Researcher: The target is a lysozyme inhibitor LprI N-terminal domain-containing protein from Cupriavidus: MTRIVRIALHTLASASLMFLSTAHATDIDCDPSATAANATQAQRLICESALFSMGYQRIYADQQRLLKARAITDADIAAFRKKRDRCDSASCLDTVFREWNAFASRARVP

The starting nanobody, numbered sequentially along its chain, is: EVQLVESGGGLVQPGGSLRLSCAASGFTGSIEGMGWFRQAPGQEREFVALIVWKNGRTDYSDSAKGRFTISRDNAKNTVYLQMNSLKPEDTGVYFCAAAVSDPDGGYSSSKLYWGQGTQVTVSS

A model of the two together, with the target as the first chain:
């Protein structure tokens, strides 16, 4: 009886914290508790560098906004993710991110 | 535990200015960079600005360029966002983000942390 109640209380507290963390999710989850055995090299590079992680938060948020505004397509996002997932170096990711940001800047209606 | 505390939000008229602050504490590694994102109700989160801690490099969204300035105080582990010429479309909750390295270095990558947000309202 008593041990079951303690477990339930700890579970509820943890659930509250998880709601806050999911408010900032992308298609890449860098939370160690959600680590997947099949993480891609690009996913590891992004999660290993918090600057790349912050840069990807920018790209993901921009993609959602531009898609909603119909300034880009799902195919544009898929092409970007394909280039991202081919990267095995920080230099490659930096190039792919910069190319996307340039593309996204041109896609915005002045 | 890592904590990011934003401040400096508020209500301001169009054309006005605000300065946001975000102080990082409770980390055992080092800050690699900090930045600002914002979110209006019913909209996706939007990038505003970032600063790389090591060399001071900055990057801005198109909407922020020329109006907003990101800066840092290394001694206080604090990032600032000076917002000038504010417009109603700048209204939203502004979130601080911090890229913090793992002190072990051998196990894990740096991690991205988020503040609770500070409200900025530009009323016409």
């Amino acid at each position: 009886m008593t041990r079951i109640v303690r477990i339930a209380l700890h579970t509820l507290a943890s659930a509250s914290l998880m709601f806050l963390s999911t408010a900032h999710a992308t298609d890449i989850d860098c939370d160690p508790s959600a680590t997947a055995a099949n993480a891609t090299q690009a996913q590891r590079l992004i999660c290993e560098s918090a600057l790349f992680s912050m840069g990807y938060q920018r790209i993901y948020a921009d993609q959602q906004r531009l898609l909603k505004a119909r300034a880009i397509t799902d195919a544009d996002i898929a092409a970007f993710r394909k280039k991202r997932d081919r990267c095995d170096s920080a230099s490659c990711l930096d190039t792919v991110f910069r190319e996307w940001n340039a593309f996204a800047s041109r896609a915005r209606v002045p | 535990e890592v904590q990011l505390v934003e401040s400096g939000g508020g209500l301001v008229q169009p054309g006005g200015s605000l300065r946001l602050s975000c102080a990082a504490s409770g980390f055992t590694g080092s800050i690699e960079g900090m930045g600002w994102f914002r979110q209006a109700p019913g909209q996706e989160r939007e990038f505003v600005a970032l600063i790389v801690w090591k060399n001071g490099r900055t990057d801005y969204s198109d909407s922020a360029k020329g109006r907003f300035t990101i800066s840092r105080d290394n001694a206080k582990n604090t990032v600032y966002l000076q917002m000038n010429s504010l417009k109603p479309e700048d209204t939203g909750v502004y979130f601080c983000a911090a890229a913090v390295s793992d002190p072990d270095g051998g196990y894990s990558s740096s991690k991205l942390y988020w503040g609770q947000g500070t409200q900025v309202t530009v009323s016409s």

Modeller: All structures and binding effects here are computed, and only experiments could confirm them.

Researcher: What does S110→I do in the binder's CDR3?

Modeller: S110 hydrogen-bonds to the backbone of target E48 and A50 and rests against A50. With isoleucine the modelled interface improves, and this becomes the parent sequence. The binder shifts, with I110 lying against target C47, E48 and S49 and forming a main-chain hydrogen bond with C47. The larger nonpolar side chain probably covers this patch better.

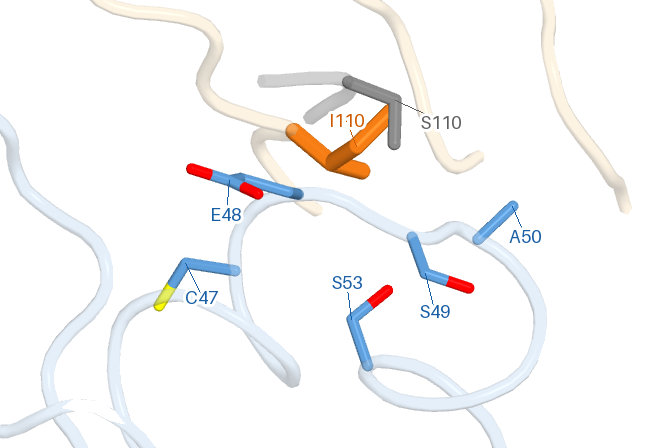
S110→I beside target C47 to A50, with the old side chain gray, the new one orange and target residues blue. Each close-up shows one of several predicted models, with close polar atoms joined by dashes; a bond that most other predictions lack is treated as absent in the text.

Researcher: And G33→Y in CDR1?

Modeller: G33 only grazes target A50 and M54. The variant ranks far worse and has no reliable placement on the target. An aromatic ring may need more room than this site offers.

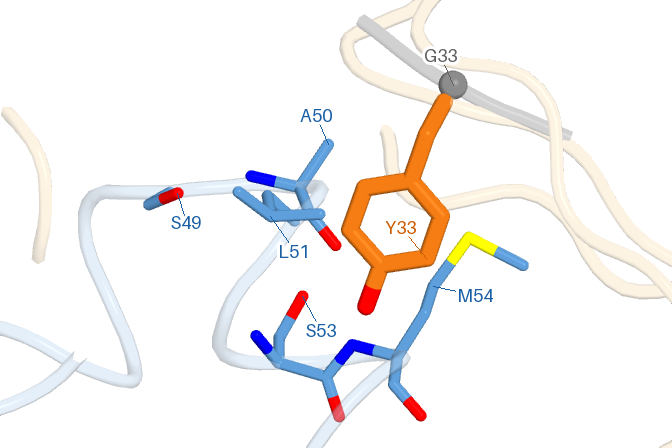
G33→Y laid onto the parent's pose, near target A50 and M54.

Researcher: What about G33→T/A99→L/S108→D?

Modeller: Besides that glycine, this changes two CDR3 residues: A99, which sits against target A50 and M54, and S108, which skims C47 and E48. Computed binding goes down sharply, leaving the pose uncertain. Crowding or repulsion from target E48 could contribute, but no single change can be blamed.

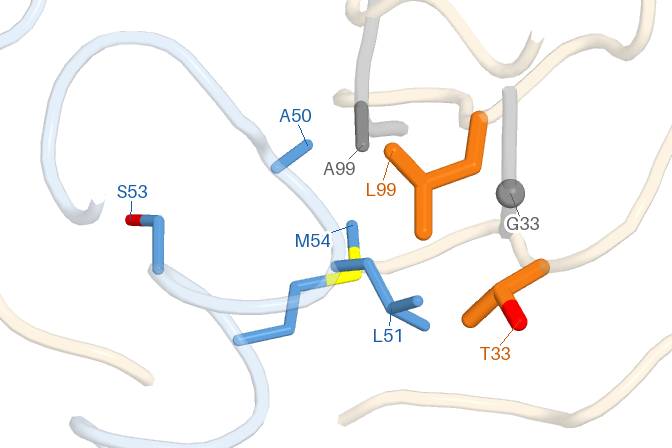
A99→L and G33→T near target A50, L51, S53 and M54.

Researcher: How does L112→T fare in CDR3?

Modeller: L112 leans on target Q57. The variant ranks about level, so the parent sequence stays. Threonine only brushes Q57, suggesting that leucine's full bulk is dispensable.

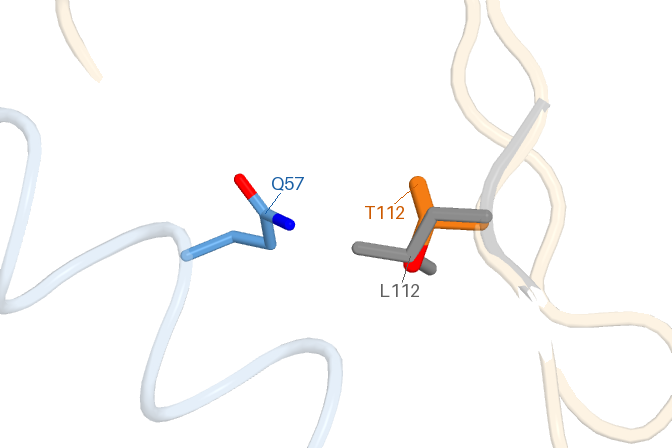
L112→T beside target Q57, with the old binder laid onto the new pose.

Researcher: And the same substitution in CDR2, L50→T?

Modeller: Binder L50 lies against target M54. This scores far below the parent sequence, with no dependable pose. A shorter, more polar side chain probably gives up a useful hydrophobic contact with the methionine.

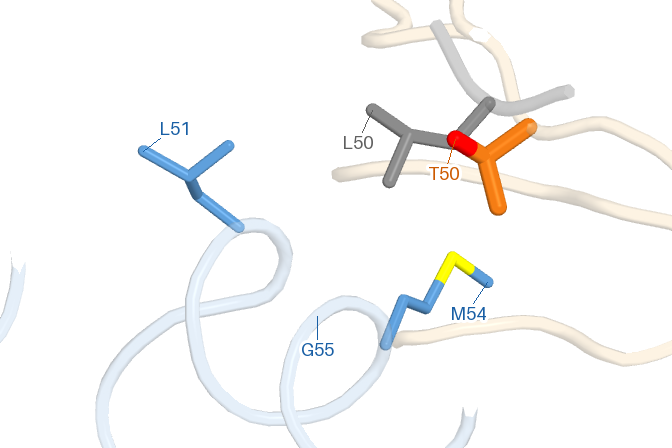
L50→T near target L51, M54 and G55.

Researcher: What happens with E32→Y in CDR1?

Modeller: E32 has only a glancing contact with target A50. Tyrosine is predicted to diminish binding greatly. No clear arrangement emerges, and that faint original contact does not explain the loss.

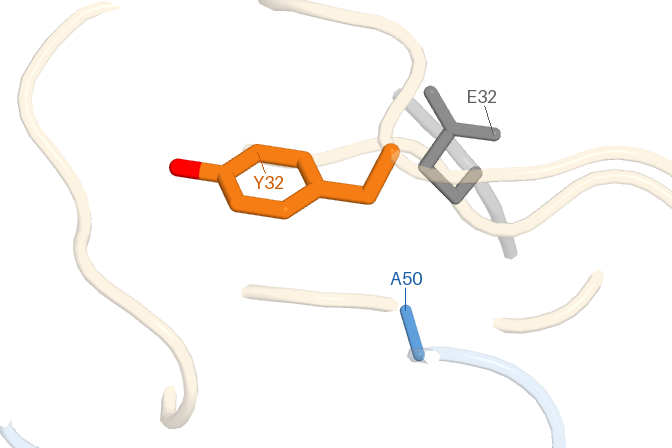
E32→Y beside target A50.

Researcher: What does L112→D do?

Modeller: It replaces the leucine next to target Q57 again. The variant ranks far worse and cannot be placed reliably. Since threonine is tolerated, the likely cost is partly burying a charge.

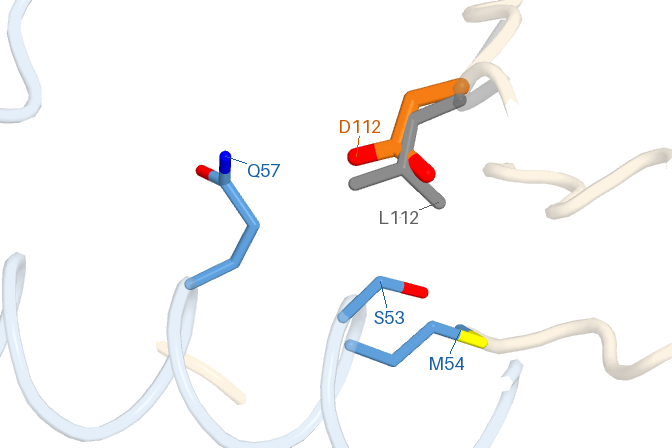
L112→D laid onto the parent's pose, near target S53, M54 and Q57.

Researcher: How about D59→I in CDR2?

Modeller: D59 forms a salt bridge with target R58. Computed binding goes down steeply, and the pose is unresolved. Isoleucine cannot balance the arginine's charge, which probably accounts for the drop.

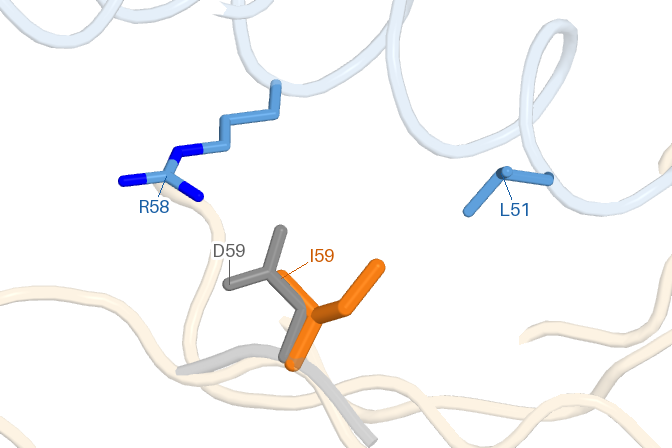
D59→I laid onto the parent's pose, near target L51 and R58.

Researcher: And L112→H?

Modeller: Here histidine takes the place of the leucine touching target Q57. It scores below the parent sequence, without a trustworthy pose. Its rigid polar ring may fit poorly where leucine and the compact threonine are both accepted.

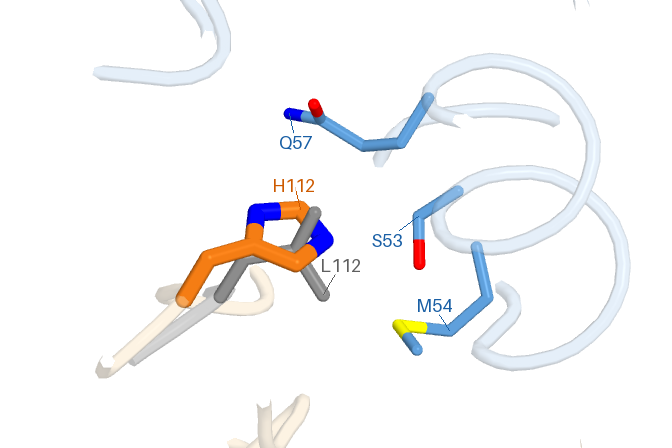
L112→H near target S53, M54 and Q57.

Researcher: What comes of D102→V/D104→S/L112→T, all in CDR3?

Modeller: D102 hardly reaches target P32, D104 has no consistent partner, and L112 meets target Q57. The combination ranks better and becomes the parent sequence. V102 and S104 both settle against P32, while T112 contacts Q57. Binder K111 gains contact with target D31, and binder F37 with A61, though binder V52 leaves target L51 and A99 leaves A50.

Removing two negative charges may ease the loop's approach to the target's acidic D31 and nonpolar P32. L112→T alone is neutral, which points toward the other changes without isolating either.

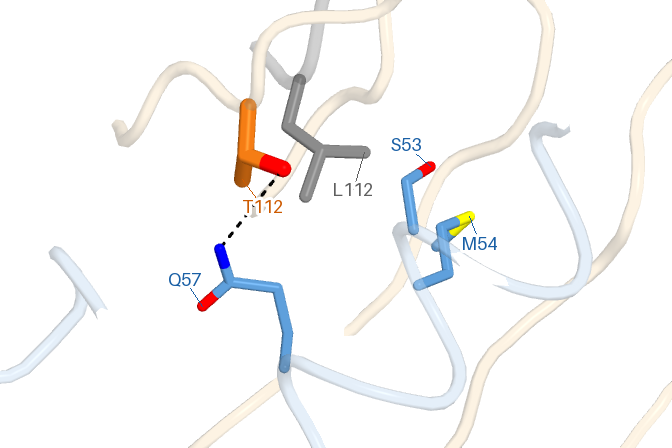
L112→T shown with target S53, M54 and Q57.

Researcher: What about V102→L/I110→S/T112→L?

Modeller: V102 touches target P32, and T112 touches Q57. I110 lies along target E48, S49 and A50 and has a backbone hydrogen bond to C47. The modelled interface deteriorates markedly. In a shifted pose, S110 keeps that bond but loses the packing, L102 still meets P32, and L112 meets target M54 and Q57. Binder S104 and F37 lose target P32 and A61 respectively, and A99 trades target M54 for A50. Losing isoleucine plausibly matters, though the three effects cannot be separated.

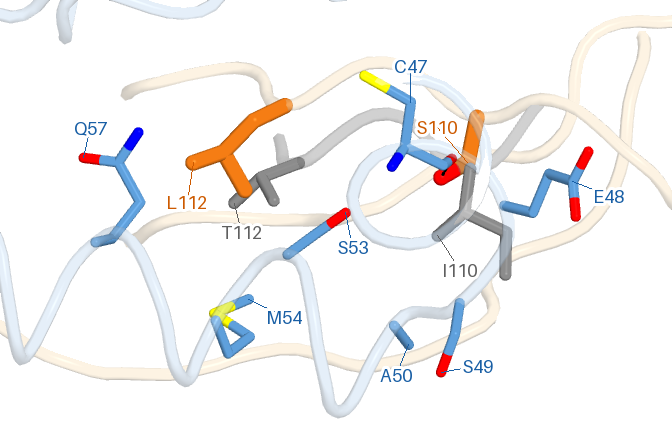
I110→S and T112→L near target C47 to A50, M54 and Q57.

Researcher: How does V52→I do in CDR2?

Modeller: V52 has no stable contact with the target in the current parent. The change is predicted to boost binding substantially and is carried into the parent sequence. I52 reaches target A50, so its extra methyl group probably fills a small gap while preserving valine's branched shape.

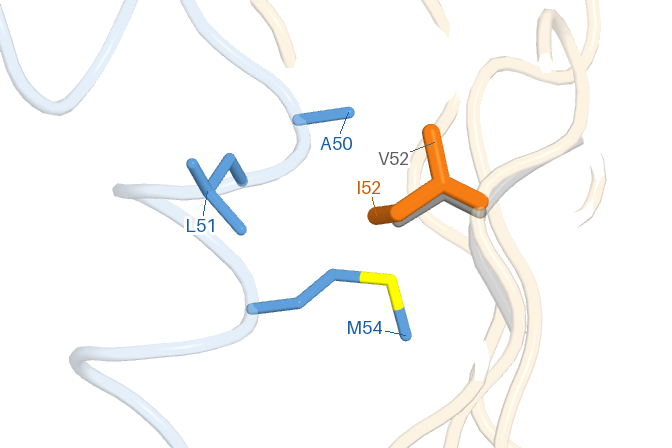
V52→I near target A50, L51 and M54.

Researcher: And M34→S in CDR1?

Modeller: Binder M34 is only marginally in contact with target M54. Computed binding is essentially unchanged, and the parent sequence is kept. Serine is just as peripheral, so this side chain seems to add little to the interface.

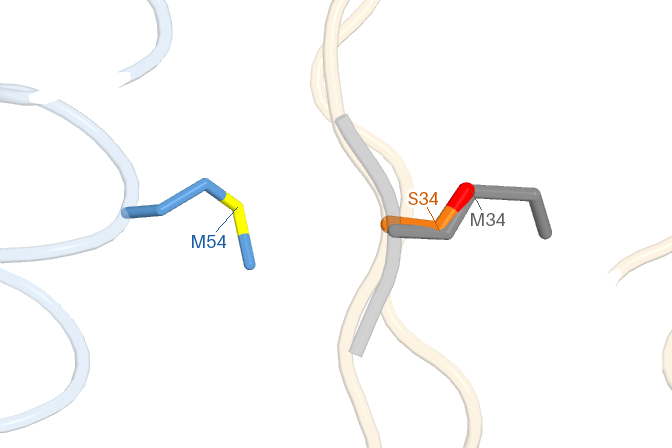
M34→S beside target M54.

Researcher: What does G33→S give?

Modeller: The glycine now just skims target M54. Serine ranks worse. It makes only faint contact with target A50 and M54. Binder E32, A97 and I110 gain contacts with target A50, M54 and S53 respectively, but I52 loses A50 and A99 loses M54. Even a small side chain appears to disturb its neighbours' packing.

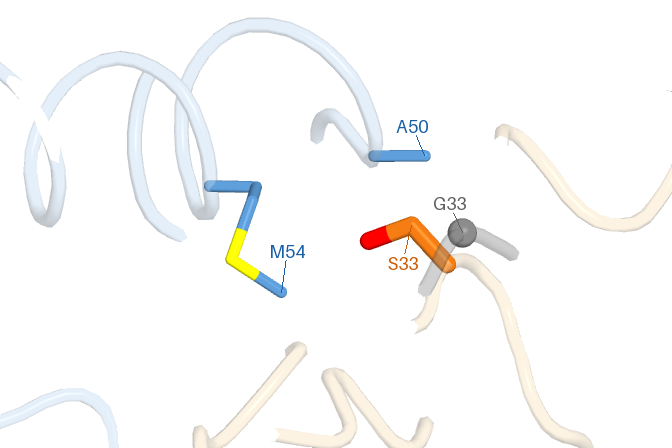
G33→S near target A50 and M54.

Researcher: How about V102→D/S109→F/I110→S in CDR3?

Modeller: V102 rests on target P32, S109 hydrogen-bonds to the backbone of target C30, and I110 bonds to C47 while covering E48 to A50. The variant scores far below the parent sequence. F109 spreads across target C30, P32, R44, C47 and E48, D102 still touches P32, and S110 retains the backbone bond. Binder R57 and Y107 also reach target L51 and A36.

Those additions may not make up for losing the C30 hydrogen bond, the isoleucine's packing and binder S104's contact with P32. Restoring a negative charge near target D31 could also contribute.

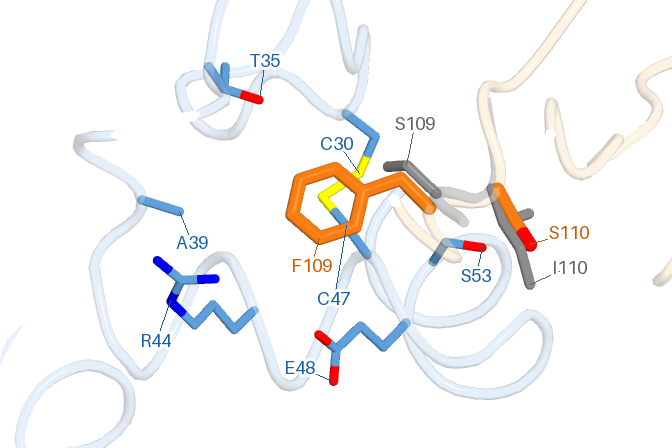
S109→F and I110→S near target C30, R44, C47 and E48.

Researcher: What does G33→Y do in this parent sequence?

Modeller: G33 again starts with only a trace of contact with target M54. The modelled interface deteriorates severely. Tyrosine presses against target A50, S53 and M54 and hydrogen-bonds to the M54 backbone, while binder E32, Y107 and I110 gain contacts. Yet, as with serine, I52 loses target A50 and A99 loses M54. The ring probably displaces better packing than it supplies.

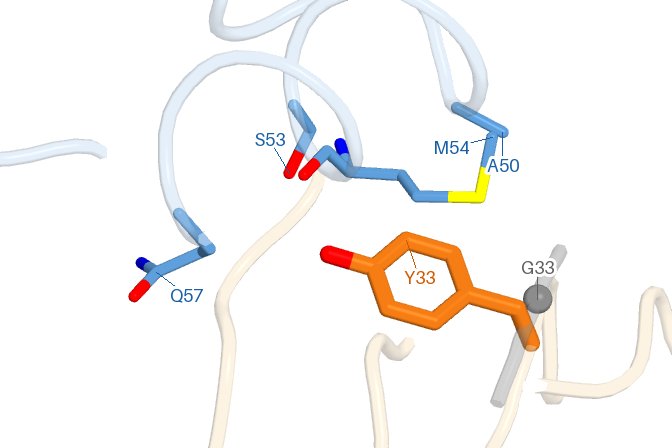
G33→Y near target A50, S53, M54 and Q57.

Researcher: Which design is best overall?

Modeller: The one carrying V52→I/D102→V/D104→S/S110→I/L112→T, which ranks far better than the start and has a confidently predicted interface: EVQLVESGGGLVQPGGSLRLSCAASGFTGSIEGMGWFRQAPGQEREFVALIIWKNGRTDYSDSAKGRFTISRDNAKNTVYLQMNSLKPEDTGVYFCAAAVSVPSGGYSSIKTYWGQGTQVTVSS

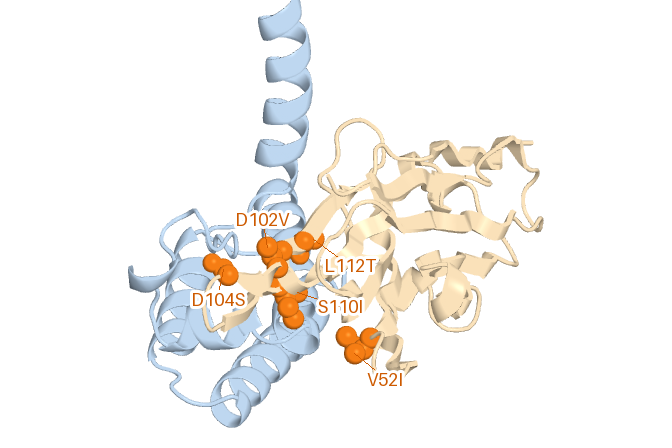
The final complex, with the target pale blue, the binder pale orange and side chains that differ from the start as orange spheres.

Researcher: What does this target want from a binder?

Modeller: The predictions favor closely fitted aliphatic side chains along target C47 to M54. Binder I110 and I52 each help as single changes, and L50 is worth keeping against M54. They also favor an acidic residue at binder 59, opposite target R58. Uncharged V102 and S104 suit the patch around target P32, although that evidence comes from combined changes. Binder 112 accepts leucine or threonine beside target Q57.

In the final model, binder S109 hydrogen-bonds to target C30, and K111 forms a salt bridge with D31. Framework residues, including F37, E44 to F47 and W114, cover target H24 and the helix face from Q57 to R65. None of these is tested individually.

The predictions argue against replacing binder G33, putting tyrosine at 32, threonine at 50 or isoleucine at 59, and placing aspartate or histidine at 112. Variants with added bulk can make new contacts and still rank far worse, so preserving the existing fit around target A50 and M54 appears to matter more.